The target is subunit D of formylmethanofuran dehydrogenase, an enzyme of methanogenesis. The site combines a long loop near the target's N-terminus, a central stretch and the C-terminal helix. The starting design, an 88-residue minibinder, meets it mainly with its third and fourth strands and its helix.

Target sequence: MTLNAILITGRTINQGATIENKTSSDYQEATAYCELNPKDIGILGISPGSRVLVKTDHGDVVVKLKENIGNPDGMAFIPMGPWANAVVDPDTKGCGMPGFKGIPARIEPTDKKVLLMKELIARYK

Starting binder: GLELRFEQEIFFYFGEDLSLAILFQEYVDEEDPDKIEFRLYVNLYKKDENGEEKRYTLINESSEGLTMEELLEANWDVIKEIIETLKN

Predicted structure:
């Protein structure tokens, strides 16, 4: 029930040109997820929408699982944002996009909750 | 392709080692100048124990068809929550 993967992070395409105000809950739904292809999801033995614990040498984070049929086998993707920051090397000022390097990650099902945005932000104080 | 035409960055400071930057960028398609893409980043900068500044992107939004003001307004509640969390 544990998947070994290479974790990539990066920008996601804005799906909607809407004027509606986004809440932190909306932003959490849009960025607090990990994409895997169907074969890798099958290895975990859970359904899309389930929670996973993602662990790297930089930390761990709980996010929701999404299916992306286009992902290569063994590739995990988490959008750039507060949740990905818990598991990737931070960018130094002026260094560019670190998510393209790929980071070894271990992914497993969990019953733990996805932290709120403000809980993650408060950790930097 | 898209070419950066304008950018502006505004900083909020929370002591010597922590700051938040709101970065506004305007990109224009050279082949279609009526197509303007605005990008909004909210970056957190934190100095580590060695004095090295690390950048953490918290918000990364873009939109075609919205004004800069509309893009900021759509994300302002989240930006306020981040600022308030860092202030307290």
């Amino acid at each position: 029930m544990t998947l070994n993967a290479i974790l990539i992070t990066g920008r996601t395409i804005n799906q909607g040109a809407t004027i509606e105000n986004k809440t932190s809950s909306d932003y959490q739904e849009a960025t607090a997820y990990c994409e895997l292809n169907p074969k890798d999801i099958g290895i975990l033995g859970i359904s899309p929408g389930s929670r996973v614990l993602v662990k790297t040498d930089h930390g761990d984070v709980v996010v929701k699982l999404k299916e992306n049929i286009g992902n290569p086998d063994g590739m995990a993707f988490i959008p750039m944002g507060p949740w990905a920051n818990a598991v990737v090397d931070p960018d130094t000022k002026g260094c560019g996009m670190p998510g393209f390097k790929g980071i070894p990650a271990r992914i497993e099902p969990t019953d733990k909750k996805v932290l709120l945005m403000k809980e993650l932000i408060a950790r930097y104080k | 392709g898209l070419e950066l035409r304008f950018e502006q960055e505004i900083f909020f400071y929370f002591g010597e080692d922590l700051s938040l930057a709101i970065l506004f960028q305007e990109y224009v398609d050279e082949e279609d100048p009526d197509k303007i893409e605005f990008r909004l980043y909210v970056n957190l900068y934190k100095k580590d124990e060695n004095g090295e500044e690390k950048r953490y992107t918290l918000i990364n939004e873009s939109s075609e068809g919205l004004t800069m003001e509309e893009l900021l307004e759509a994300n302002w509640d989240v930006i306020k929550e981040i600022i308030e969390t860092l202030k307290n």

All structures here are predicted, and each verdict on binding is computed from the modelled interface, not measured. Mutations are always in the binder, and each variant is compared with the parent, the best design up to that point.

## Variant 1: L44R, I59V, N60S

Binder Leu44, on strand 3, packs against target Tyr124, while Ile59 and Asn60, on strand 4, touch target Tyr27 and Arg11. Predicted binding is far weaker with the three replaced. No reliable complex emerges, so the loss cannot be traced to any one mutation.

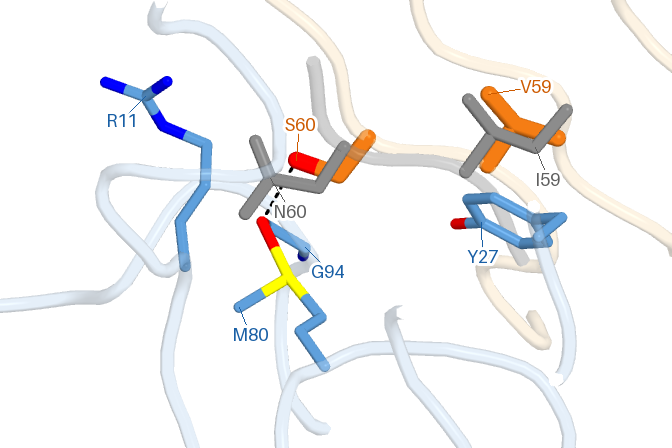
N60S and I59V near target Arg11, Tyr27 and Met80, with old side chains gray, new ones orange and target residues blue. Throughout, dashed lines are the polar contacts of just the one model drawn; only those that persist from model to model count as bonds in the text.

## Variant 2: N60Q

This lengthens the amide that lies against target Arg11. The mutation is predicted to be tolerated, without gain. Gln60 makes the same contact, so the extra methylene apparently adds nothing useful.

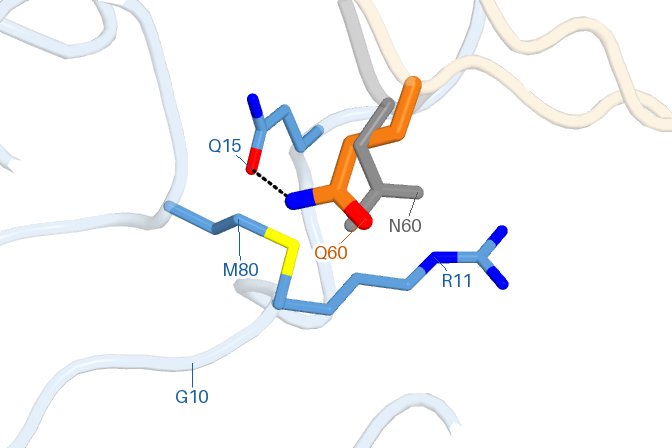
N60Q with target Arg11, Gln15 and Met80.

## Variant 3: L58F

Leu58, on strand 4, packs against target Ile121 and hydrogen-bonds through its backbone to target Tyr27. Computed binding is about unchanged with phenylalanine. The ring keeps both contacts and also reaches target Pro82 and Tyr124, so there seems to be room, though filling it brings no benefit.

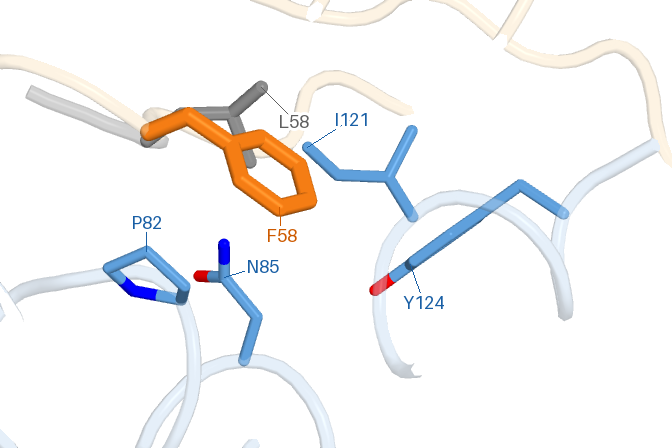
L58F among target Pro82, Ile121 and Tyr124.

## Variant 4: A74K

Ala74, in the binder's helix, shares a backbone hydrogen bond with target Lys22. The lysine variant performs much like the parent in silico. That bond, which needs no particular side chain, survives, and a new one to the backbone of target Gly16 makes no evident difference.

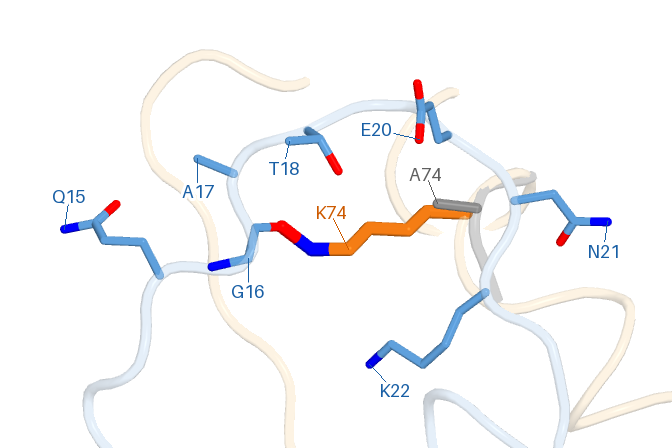
A74K beside target Gly16, Asn21 and Lys22.

## Variant 5: N75Y

Asn75, the next helix residue, only grazes target Lys22. Computed binding goes up with tyrosine, and this variant becomes the parent. Tyr75 packs against target Lys22 and Tyr27 and hydrogen-bonds to the backbone of Gln15. A large ring with a polar tip probably suits this partly greasy, partly polar spot, enough to offset binder Glu61 losing its salt bridge to Lys22.

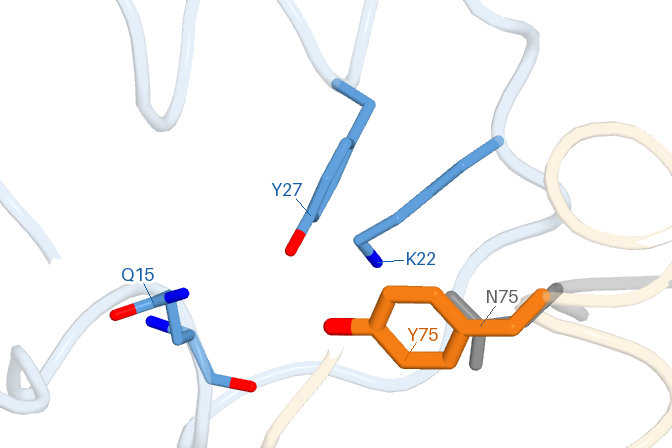
N75Y with target Gln15, Lys22 and Tyr27.

## Variant 6: S19K

Ser19, on strand 2, has no consistent contact with the target. Predicted binding holds level. Lys19 makes none either, as expected for a position outside the interface.

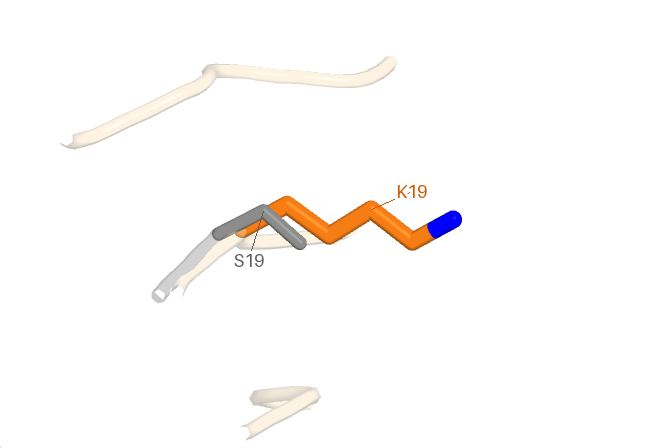
S19K, with no target residue near enough to draw.

## Variant 7: E61V

Glu61, on strand 4, now touches target Gln15 and hydrogen-bonds to the backbone of Gly16. Valine is predicted to be neutral. It only brushes target Arg11, Thr12 and Asn14, but binder Arg39 and Tyr41 gain contacts with Arg11, which may compensate.

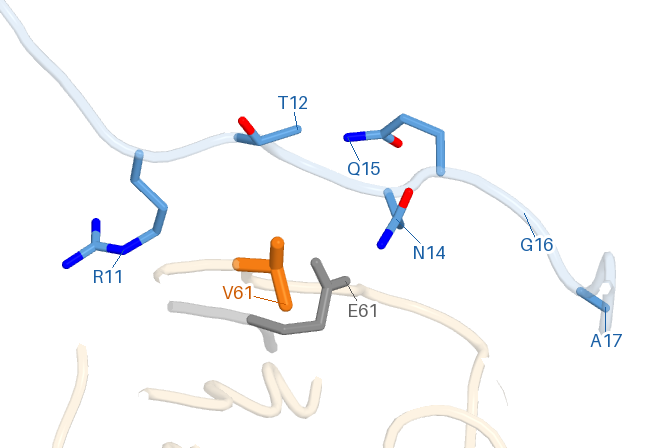
E61V beside the target loop from Arg11 to Ala17.

## Variant 8: N60A

In this parent, Asn60 packs against target Arg11 and Met80. The alanine variant is a better predicted binder and takes over as parent. Ala60 keeps both contacts and adds a backbone hydrogen bond to target Thr12, while binder Arg39 and Tyr41 engage Arg11. A small side chain probably lets the strand settle closer to the loop, something the longer glutamine would not offer.

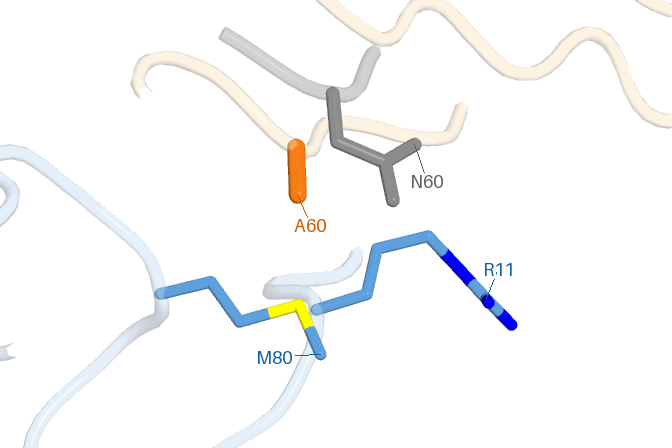
N60A against target Arg11 and Met80.

## Variant 9: E61V

With Ala60 next door, Glu61 hydrogen-bonds to target Thr12 and the backbone of Asn14. Swapping in valine leaves computed binding where it was. Val61 simply packs against Asn14, suggesting that the glutamate's hydrogen bonds are worth little more than the ones it could make with water.

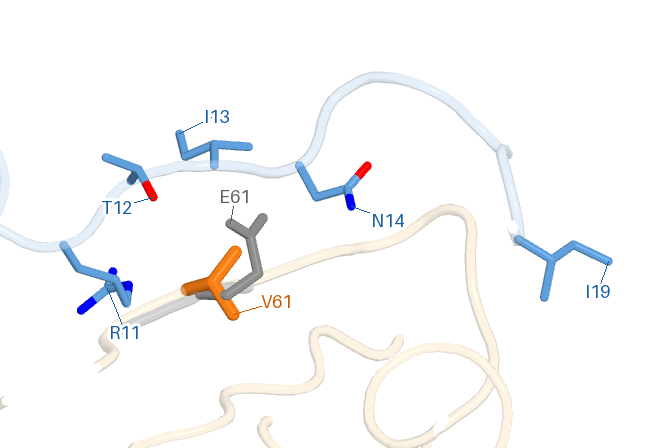
E61V near target Thr12, Ile13 and Asn14.

## Variant 10: Y27S, L44E, R55K

The binder's own Tyr27, on strand 2, makes no stable target contact. Leu44 rests on target Tyr124, and Arg55, on strand 4, holds target Asp91 by a salt bridge and a backbone hydrogen bond. The set is predicted to be severely damaging, and no dependable pose is found. Placing a carboxylate against Tyr124 is a plausible cause, but the other mutations could also contribute.

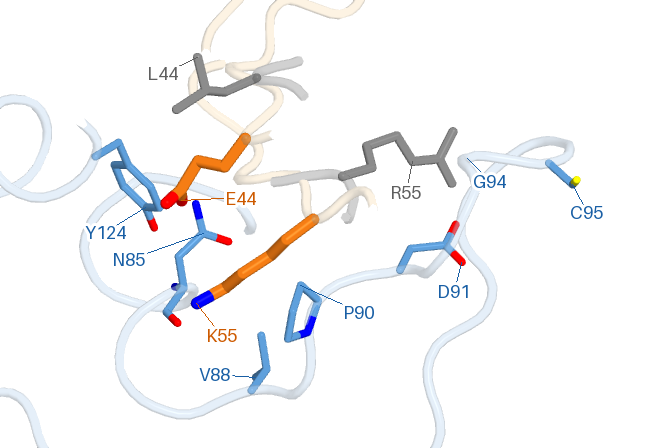
R55K and L44E laid onto the parent's pose, with target Pro90, Asp91 and Tyr124.

## Variant 11: L44K, Y56F, V78I

Leu44 and strand 4's Tyr56 both pack against target Tyr124, with Tyr56 also touching Asn85 and Pro90. Val78, in the helix, contacts target Lys22, Tyr27 and Met117. Computed binding goes down sharply.

Ile78 keeps its contacts and adds target Thr23, but neither Lys44 nor Phe56 packs on Tyr124. Lys44 instead hydrogen-bonds to that residue's backbone, while binder Lys46 loses its bond there. Uncovering the ring is the likeliest explanation, though no mutation is isolated.

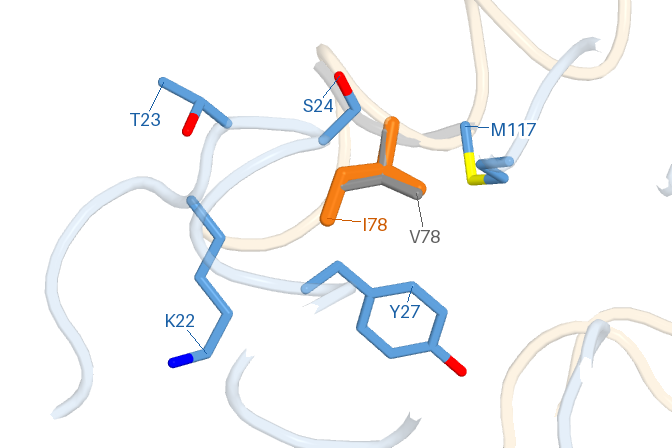
V78I among target Lys22, Thr23, Tyr27 and Met117.

## Variant 12: Y27I, L44V, D77Y

Binder Tyr27 is off the interface, Leu44 lies on target Tyr124, and the helix's Asp77 scarcely reaches target Lys22. This variant underperforms the parent in silico. Ile27 makes no contact, Val44 still touches Tyr124, and Tyr77 gains target Asn21. Small losses at target Thr18 and Ile19 come with gains elsewhere, so the contacts do not explain the drop.

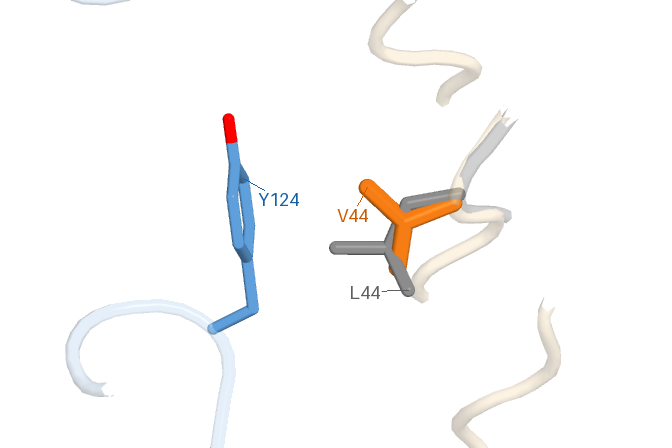
L44V beside target Tyr124.

## Variant 13: R55Y, A74Q, E81W

Arg55 pairs with target Asp91, and Ala74 touches target Ile19 and bonds to the Lys22 backbone. Glu81, in the helix, hydrogen-bonds to target Ser24 and packs against Met117 and Lys118. The result is a much poorer predicted binder, with no trustworthy pose. Replacing two charged contact residues with bulky aromatics may be responsible, but their effects cannot be separated.

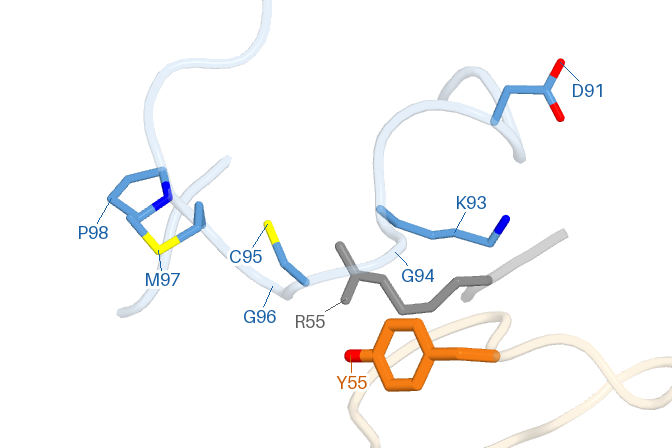
R55Y near target Asp91, Lys93 and Gly94.

## Variant 14: E61V, G65T, A74S

Glu61 bonds to target Thr12 and Asn14, Gly65 in the loop after strand 4 skims target Ala17, and Ala74 contacts target Ile19 and Lys22. Predicted binding is stronger, and all three mutations are carried forward.

Thr65 hydrogen-bonds to the backbone of target Gly16, Ser74 keeps the Lys22 backbone bond, and Val61 makes only glancing contact. Binder Glu73 now covers target Ile19, and Tyr75 bonds to target Asn14. Since E61V alone is neutral, the gain probably involves Thr65, Ser74 or the combination.

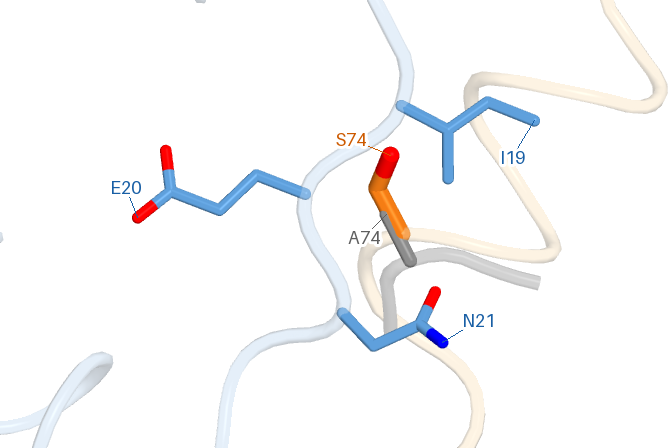
A74S near target Ile19, Glu20 and Asn21.

## Variant 15: L44H, K54M, I82V

Leu44 packs against target Tyr124, strand 4's Lys54 touches target Pro90 and forms a salt bridge with Asp91, and the helix's Ile82 sits on target Met117 and Ile121. Computed binding goes down. His44 hardly reaches Tyr124, Met54 keeps Pro90 but cannot form the salt bridge, and Val82 retains both partners. Either lost interaction could account for the decline.

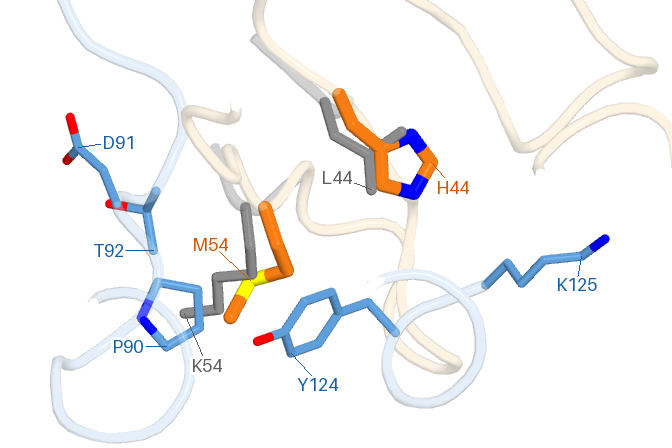
K54M and L44H with target Pro90, Asp91 and Tyr124.

## Variant 16: E53R, L58Y, I59Y

On strand 4, Glu53 lies just within reach of target Asp91, Leu58 contacts target Ile121 and Tyr27, and Ile59 packs against that same tyrosine. Predicted binding is far weaker, and the model cannot place the binder with confidence. Phenylalanine fits at 58, so a ring there is not enough to explain this. The added hydroxyl, crowding from Tyr59 or the charge reversal at 53 might be.

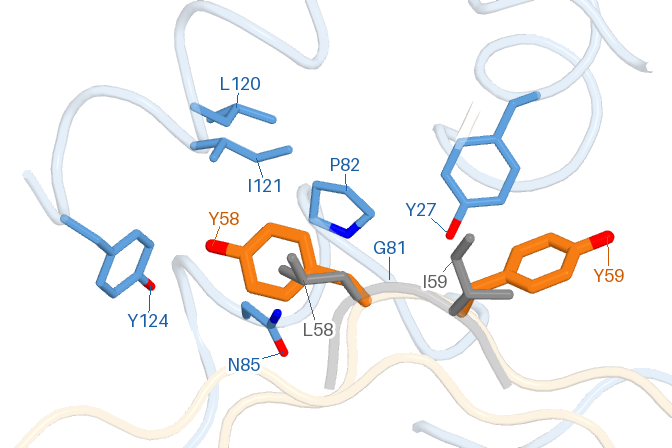
L58Y and I59Y among target Tyr27, Pro82, Ile121 and Tyr124.

## The resulting design

Variant 14 is the best overall, carrying N60A, E61V, G65T, A74S and N75Y. Its interface is confidently modelled, and its predicted binding is far stronger than the starting design's.

Final binder: GLELRFEQEIFFYFGEDLSLAILFQEYVDEEDPDKIEFRLYVNLYKKDENGEEKRYTLIAVSSETLTMEELLESYWDVIKEIIETLKN

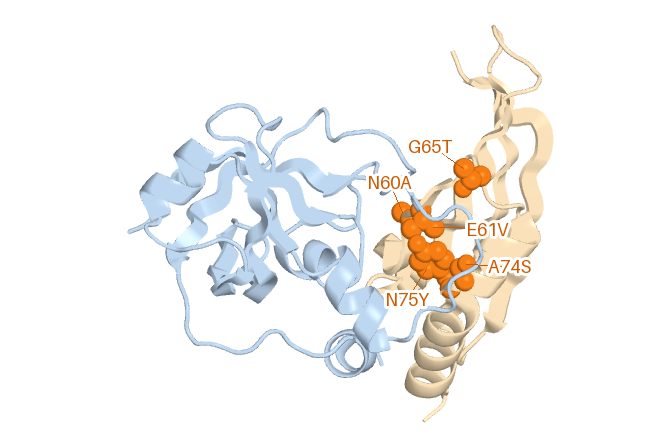
The final complex, target pale blue and binder pale orange, with side chains that differ from the start as orange spheres.

## What this target wants

Along the target's N-terminal loop, the predictions favor close backbone pairing. That means a small alanine at binder position 60 against target Arg11 and Met80, with binder Ala60 and Ser62 bonding to target Thr12 and Asn14. They also favor tyrosine at 75, spanning target Lys22 and Tyr27. Thr65 and Ser74 are supported only as part of a set, and position 61 accepts glutamate or valine.

At the target's C-terminal helix, the models favor hydrophobic cover: binder Leu44 and Tyr56 on target Tyr124, and binder Leu58, Val78, Ile82 and Leu86 over target Met117 and Ile121. Basic residues at binder positions 54 and 55 complement target Asp91.

The predictions argue against replacing Leu44, especially with a charged residue, and against disturbing the Asp91 pairing or putting tyrosines at both 58 and 59. Those warnings all come from variants with several mutations, so the individual culprits remain uncertain.